How does a binder grip a surface where hydrophobic side chains and strand backbone lie among positive charges? That is the problem posed by this site on a DUF427 domain-containing protein from Sciscionella, and the binder facing it is a nanobody. All structures and outcomes here come from computation, and none has been measured.

Target: MTIARLNGEVLAESSETLVLDGKHYFPRRSVRSGYFRPVRSDENGASHYAVTIDGNTTECAELYGKVPDPRLADHVLFSGPVEIED

Starting nanobody: DVQLVESGGGLVHPGGSLRLSCAASGRNPFRLSMGWFRQAPGKDREFVAAINAVDGSTYYADSVQGRFTISRDNDKNSVYLQMNSLKPEDTAVYYCAASEDPKTRLRPEDVDYWGRGTQVTVSS

Backbone model:
Amino acid sequence: MTIARLNGEVLAESSETLVLDGKHYFPRRSVRSGYFRPVRSDENGASHYAVTIDGNTTECAELYGKVPDPRLADHVLFSGPVEIED
Amino acid sequence: DVQLVESGGGLVHPGGSLRLSCAASGRNPFRLSMGWFRQAPGKDREFVAAINAVDGSTYYADSVQGRFTISRDNDKNSVYLQMNSLKPEDTAVYYCAASEDPKTRLRPEDVDYWGRGTQVTVSS
Repeated sequence: MTIARLNGEVLAESSETLVLDGKHYFPRRSVRSGYFRPVRSDENGASHYAVTIDGNTTECAELYGKVPDPRLADHVLFSGPVEIED
Repeated sequence: DVQLVESGGGLVHPGGSLRLSCAASGRNPFRLSMGWFRQAPGKDREFVAAINAVDGSTYYADSVQGRFTISRDNDKNSVYLQMNSLKPEDTAVYYCAASEDPKTRLRPEDVDYWGRGTQVTVSS
């Protein structure tokens, strides 16, 4: 069971993360908490999202759409201050 | 996982107004691009209006520009369509639509979720 946590709040919890190069990619449907607003897209099909906690906006997630590796489709990679607990 | 529920349809005289609402139920913490399509009897489903997830930009079909206003909640996936100066030609089933693509202008091929529809009838 892998958990993504930010400031004590569990953002996602899954036993089905995809692990590539030491990074955990969470199924989108396993994201349970937060309200993620999109801030930008990149050339590779990922959309970058931020959350606001206590007035502070933190860019902390990449949602993968259609990408060359179909395993990553519909998966989220957390970043920045998000902690991954295995 | 996401279910869209429309409300606010009904019967109104020409020149009247209606306000449609659509709420996404279920767990989806990601802001969606949302909008409205409509389908009159014997015609294809056509785009009405959309609001972009990133910057809140709004888009309208030419036939409704200036009469309809789309808006959304800031902190949940809900969208509204204020329809003013209604005409008989606006009679249709109105469908809420949503996409996980935050950049889309809500083309039909980009829609991930459709609502069940709500009837709007403009009749004298």

Numbering runs sequentially along each chain, without antibody conventions. Residues belong to the binder unless marked as the target's.

What does p.Pro102Ile+p.Asp110Ile do in CDR3? Pro102 rests against target Pro38, while Asp110 has no lasting contact.

Result: The design ranks better and becomes the running best. Ile102 reaches target Pro38 and Ser47, and Ile110 grazes target Lys66. Asp112 gains a salt bridge to that lysine, while Ala53 leaves target Pro38. Broader packing may help, but neither replacement is isolated.

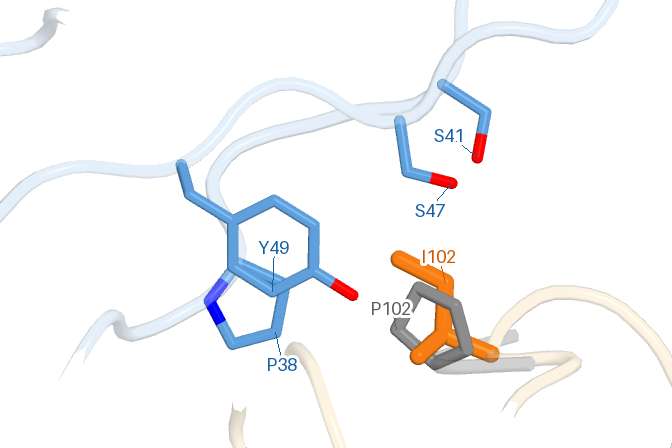
p.Pro102Ile near target Pro38, Ser41, Ser47 and Tyr49, with the old side chain gray, the new orange and target residues blue. Throughout, dashed lines are the polar contacts of just the one model drawn; the text counts only contacts that most of the models share.

How about p.Arg31Ser in CDR1? Arg31 lies against target Tyr35, Arg37 and Pro38, hydrogen-bonds to that tyrosine, and pairs backbones with target Phe36.

Result: Predicted affinity is far lower, with no reliable pose. Arginine's long chain probably supplies packing that outweighs repulsion from target Arg37.

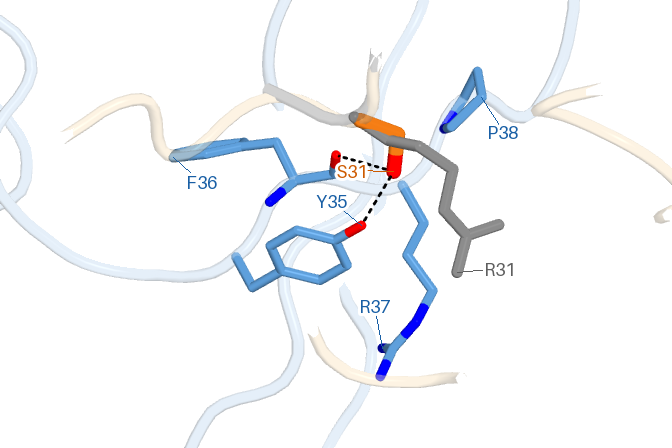
p.Arg31Ser beside target Tyr35, Phe36, Arg37 and Pro38.

What follows from p.Phe30Arg? This CDR1 ring sits among target Arg28, Val31, Phe36, Tyr49, Leu63 and Val76.

Result: The design ranks far worse and cannot be placed with confidence. A mostly hydrophobic pocket bordered by arginine is likely a poor home for a positive charge.

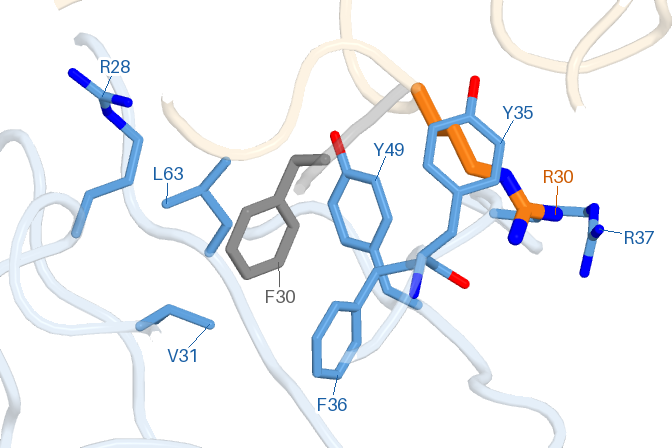
p.Phe30Arg, overlaid on the earlier pose, among target Arg28, Val31, Phe36, Tyr49 and Leu63.

And the opposite charge, in p.Phe30Asp+p.Arg31Val? The old residues fill that pocket and cover target Tyr35 through Pro38.

Result: The pair is computed to be strongly unfavorable, and no dependable pose emerges. Burying a carboxylate and shortening residue 31 could each be costly.

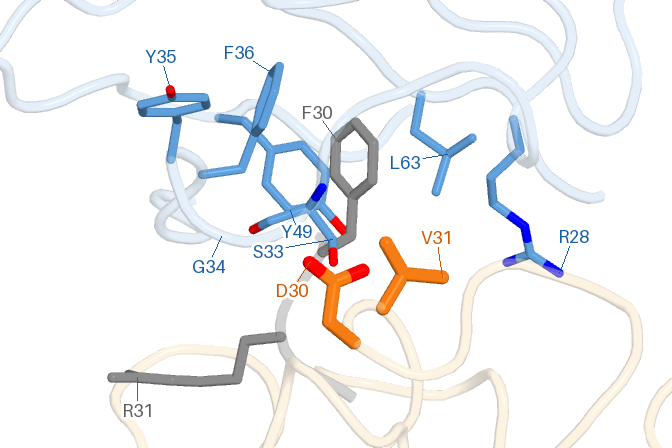
p.Phe30Asp+p.Arg31Val near target Arg28, Tyr35, Phe36 and Tyr49.

What happens with p.Pro29Ala? In CDR1, Pro29 touches target Val31 and Phe36 and shares a backbone hydrogen bond with the latter.

Result: Predicted affinity is much lower, and the pose is uncertain. A methyl group may offer too little surface here.

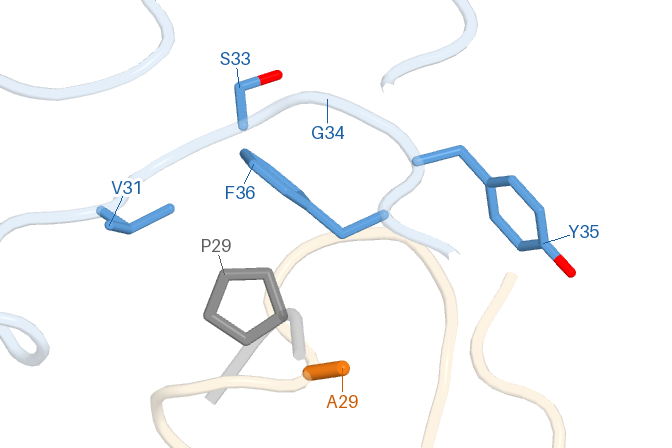
p.Pro29Ala beside target Val31, Gly34 and Phe36.

How does p.Arg31Ser+p.Lys103Arg fare? Arg31 runs along target Tyr35 through Pro38, and Lys103 in CDR3 leans on target Ser41.

Result: It ranks far worse, without a trustworthy pose. Ser31 has this effect alone, so we learn little about Arg103.

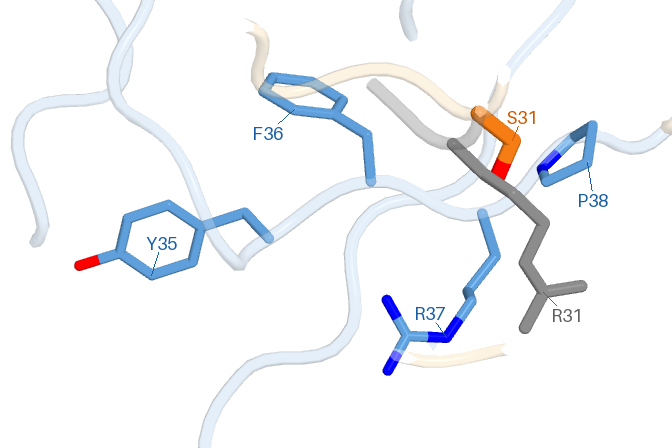
p.Arg31Ser with target Tyr35 through Pro38.

What about p.Arg31Lys+p.Asp112Met? Arg31 hydrogen-bonds to target Tyr35, and Asp112 pairs with target Lys66.

Result: Predicted affinity is far lower, and placement is unresolved. Lysine keeps the charge but lacks arginine's flat guanidinium, while methionine cannot form a salt bridge. Either loss could matter.

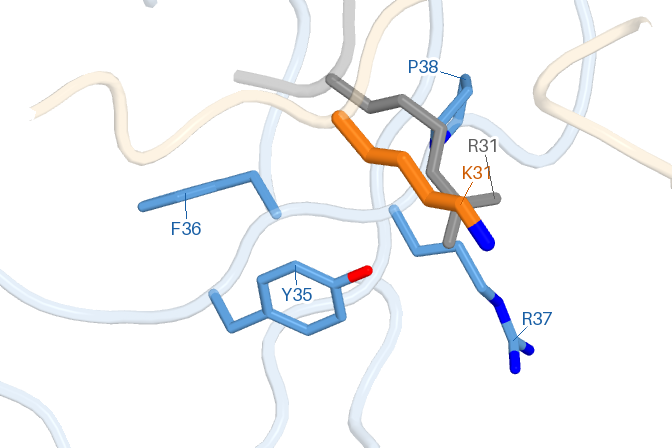
p.Arg31Lys beside target Tyr35, Phe36, Arg37 and Pro38.

What does p.Pro29Gln bring? The proline contacts target Val31 and Phe36, including the backbone bond.

Result: This design ranks far better and is the new running best. Gln29 keeps the backbone bond and spreads across target Val31, Arg32, Ser33 and Gly34. Arg27 gains a hydrogen bond to the backbone of target Arg29, and framework Asn77 meets target Tyr35. A longer, polar side chain apparently suits this loop, reaching surface that alanine cannot.

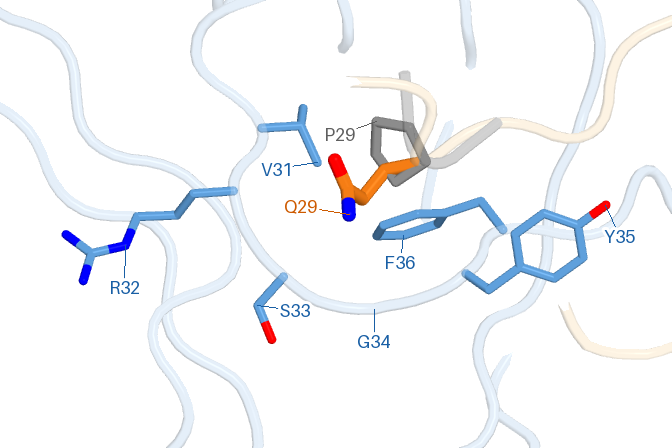
p.Pro29Gln along target Val31 through Phe36.

Where does p.Asn28Tyr+p.Lys103Asn+p.Ile110Asp lead? Asn28 in CDR1 brushes target Tyr35, Lys103 touches target Ser41, and Ile110 has no persistent partner.

Result: Predicted affinity is higher, and all three carry forward into the running best. Tyr28 lies against target Arg28, Asn103 hydrogen-bonds to target Ser41, and the restored Asp110 stays unengaged. Arg27 trades its bond to target Arg29 for packing on target Arg32, Ile102 adds target Arg40, and Glu100 loses its salt bridge to target Arg28. The new ring and hydrogen bond plausibly help, though their shares are unknown.

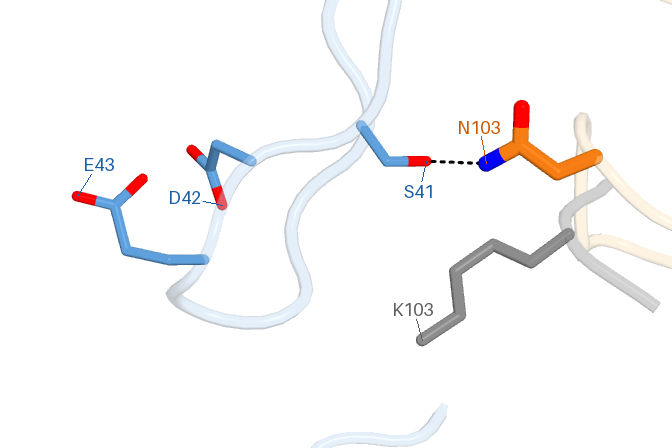
p.Lys103Asn near target Ser41, Asp42 and Glu43.

What is the effect of p.Gln29Gly+p.Arg31Ile+p.Ile102Pro? Gln29 now hydrogen-bonds to the backbone of target Gly34, Arg31 covers target Tyr35 through Pro38, and Ile102 touches target Pro38, Arg40 and Ser47.

Result: The combination is computed to be highly unfavorable, with no credible pose. All three side chains shrink, probably sacrificing packing in both loops.

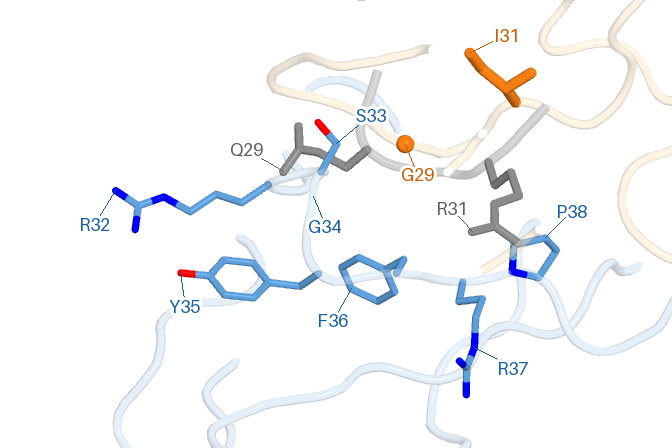
p.Gln29Gly+p.Arg31Ile along target Arg32 through Pro38.

How does the site receive p.Arg27Gly+p.Tyr28Met+p.Phe30Tyr? Arg27 lies against target Arg32 and hydrogen-bonds to its backbone, Tyr28 meets target Arg28, and Phe30 fills the pocket.

Result: The design ranks much worse. The pose shifts, and Gly27 and Met28 hold no stable contacts. Tyr30 keeps target Arg28, Tyr49 and Leu63 but loses target Val31, Phe36 and Val76. Hydrogen bonds from Gln29, Lys76 and Asn77 also disappear. The hydroxyl may fit poorly, but the other replacements could equally cause the shift.

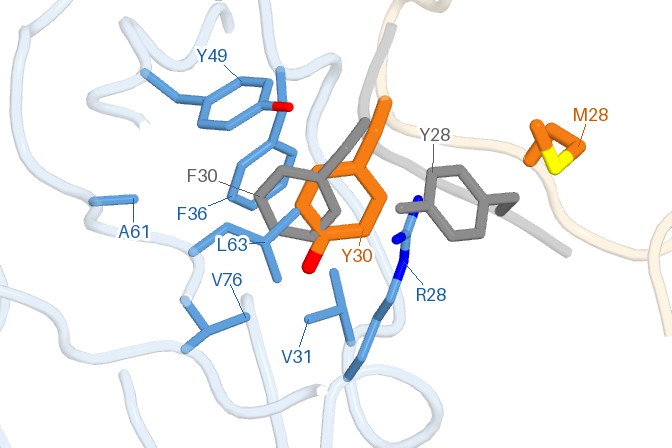
p.Tyr28Met+p.Phe30Tyr near target Arg28, Phe36, Tyr49 and Leu63.

What comes of p.Gln29His+p.Arg31Lys+p.Asp112Trp? Gln29 and Arg31 both pair backbones with target Phe36, and Asp112 bridges to target Lys66.

Result: Predicted affinity is much lower, and no convincing pose is found. Histidine may not match glutamine's flexible reach, but with three changes the cause stays open.

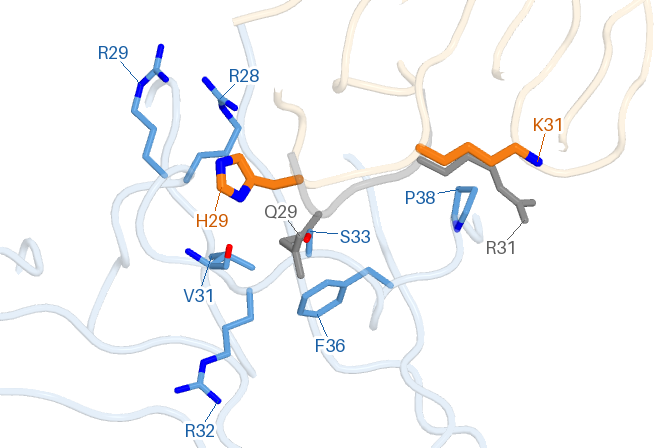
p.Gln29His+p.Arg31Lys near target Val31, Arg32, Phe36 and Pro38.

What if the ring moves over one position, as in p.Phe30Ile+p.Arg31Tyr? Phe30 occupies the pocket, and Arg31 lies along target Tyr35 through Pro38.

Result: This ranks far worse, with the pose in doubt. Isoleucine is hydrophobic but may not fill the space of a flat ring, and Tyr31 may contribute too.

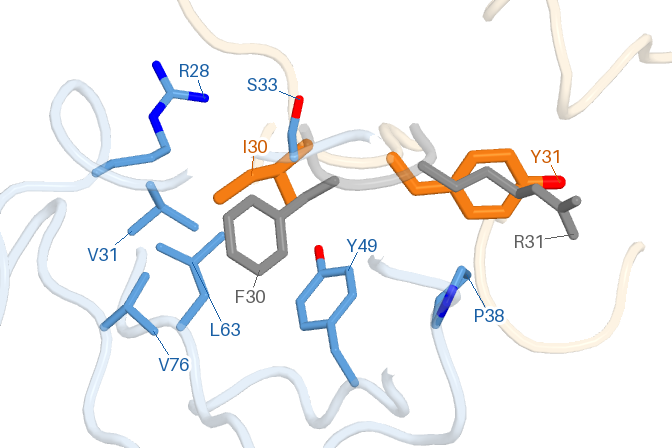
p.Phe30Ile+p.Arg31Tyr near target Val31, Pro38, Tyr49 and Leu63.

How does p.Arg27Tyr+p.Ile102Gln compare? Arg27 engages target Arg32, and Ile102 spans target Pro38, Arg40 and Ser47.

Result: It is computed to be very unfavorable and yields no reliable placement. Losing arginine's backbone contact or making residue 102 polar might be responsible.

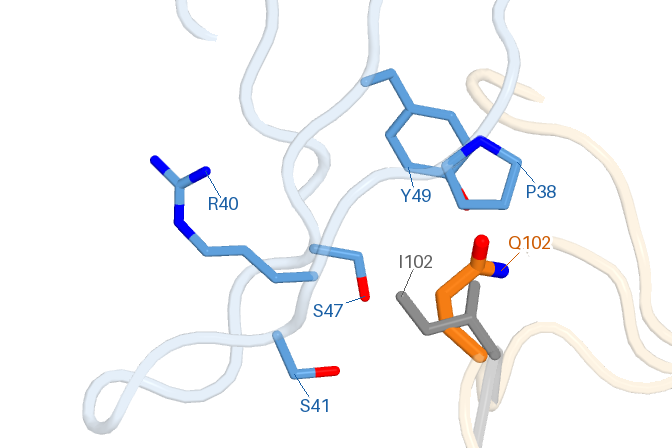
p.Ile102Gln, overlaid on the earlier pose, near target Pro38, Arg40 and Ser47.

What about p.Tyr28Thr+p.Ile102Pro+p.Asn103Leu? Tyr28 meets target Arg28, Ile102 reaches target Pro38, Arg40 and Ser47, and Asn103 bonds to target Ser41.

Result: Predicted affinity is far lower. Thr28 only skims target Tyr35, Pro102 misses target Arg40, and Leu103 cannot keep the hydrogen bond. Arg27 packing, the Gln29 bond to target Gly34 and the Asp75 salt bridge to target Arg37 also go. Glu100 regains target Arg28 and Gln29 touches target Ser33, apparently too little to compensate.

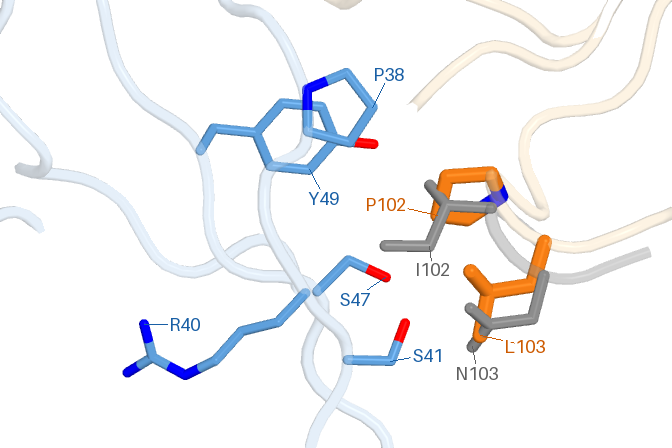
p.Ile102Pro+p.Asn103Leu near target Pro38, Arg40, Ser41 and Ser47.

What does p.Asp112Tyr do alone? This CDR3 aspartate forms the salt bridge with target Lys66.

Result: The design ranks worse. Tyr112 still lies against the lysine, suggesting that charge pairing is worth more here than aromatic contact.

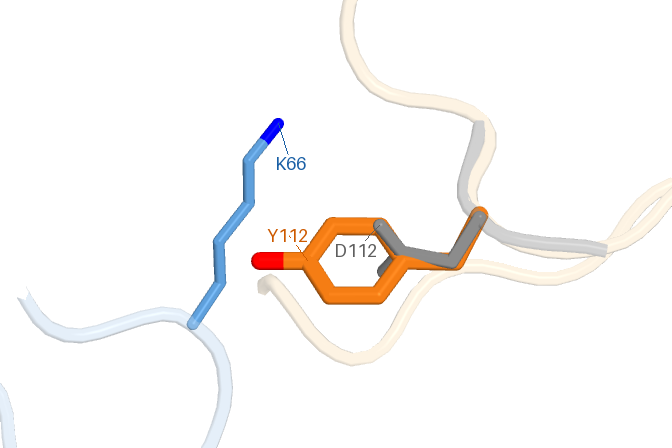
p.Asp112Tyr beside target Lys66.

And p.Val54Ile+p.Glu100Pro? Val54 in CDR2 touches target Pro38, while Glu100 in CDR3 lightly contacts target Tyr49, Gly65 and Lys66.

Result: The pair is computed to be strongly unfavorable. Ile54 adds target Arg40, and Pro100 gains backbone hydrogen bonds with target Ser47 and Tyr49 and packing on target Leu63. However, Asn74, Asn77 and Asp112 lose their contacts with target Arg37, Tyr35 and Lys66, respectively. Those losses may outweigh the gains, though the contacts alone do not settle it.

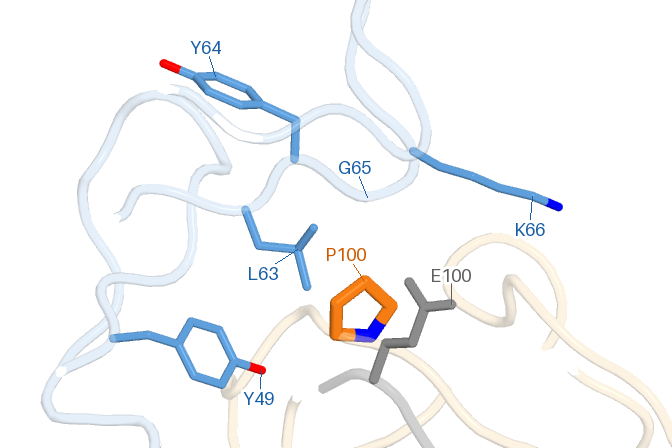
p.Glu100Pro near target Tyr49, Leu63, Gly65 and Lys66.

The best design overall carries p.Asn28Tyr+p.Pro29Gln+p.Pro102Ile+p.Lys103Asn. It ranks far better than the start and has a confidently predicted interface.

Final nanobody: DVQLVESGGGLVHPGGSLRLSCAASGRYQFRLSMGWFRQAPGKDREFVAAINAVDGSTYYADSVQGRFTISRDNDKNSVYLQMNSLKPEDTAVYYCAASEDINTRLRPEDVDYWGRGTQVTVSS

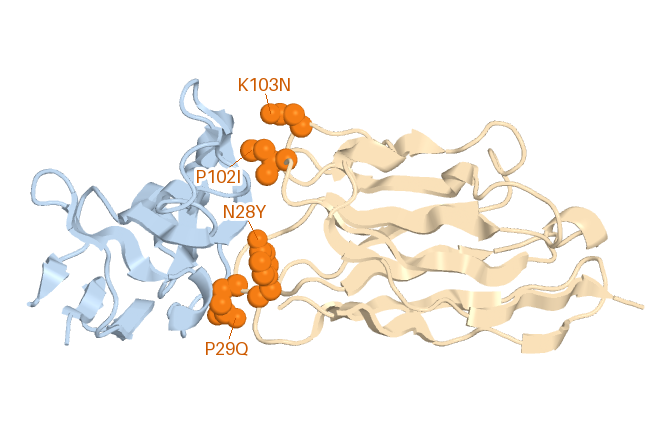
The final complex, with the target pale blue, the binder pale orange and side chains differing from the start as orange spheres.

So what does this target want? The predictions favor an interface centered on CDR1, with phenylalanine at 30 in the hydrophobic pocket, flanked by glutamine at 29 and arginine at 31, both pairing backbones with target Phe36. They also favor aspartate at 112 opposite target Lys66. Single replacements support each of these choices.

Evidence from combined replacements points to arginine at 27, an aromatic ring at 28, a branched hydrophobe at 102 and a small hydrogen-bonding side chain at 103. Framework residues 74 to 77 add modelled contacts with target Tyr35 and Arg37. The predictions argue against charge in the pocket, small side chains at 29 or 31, and new contacts bought at the expense of established polar ones.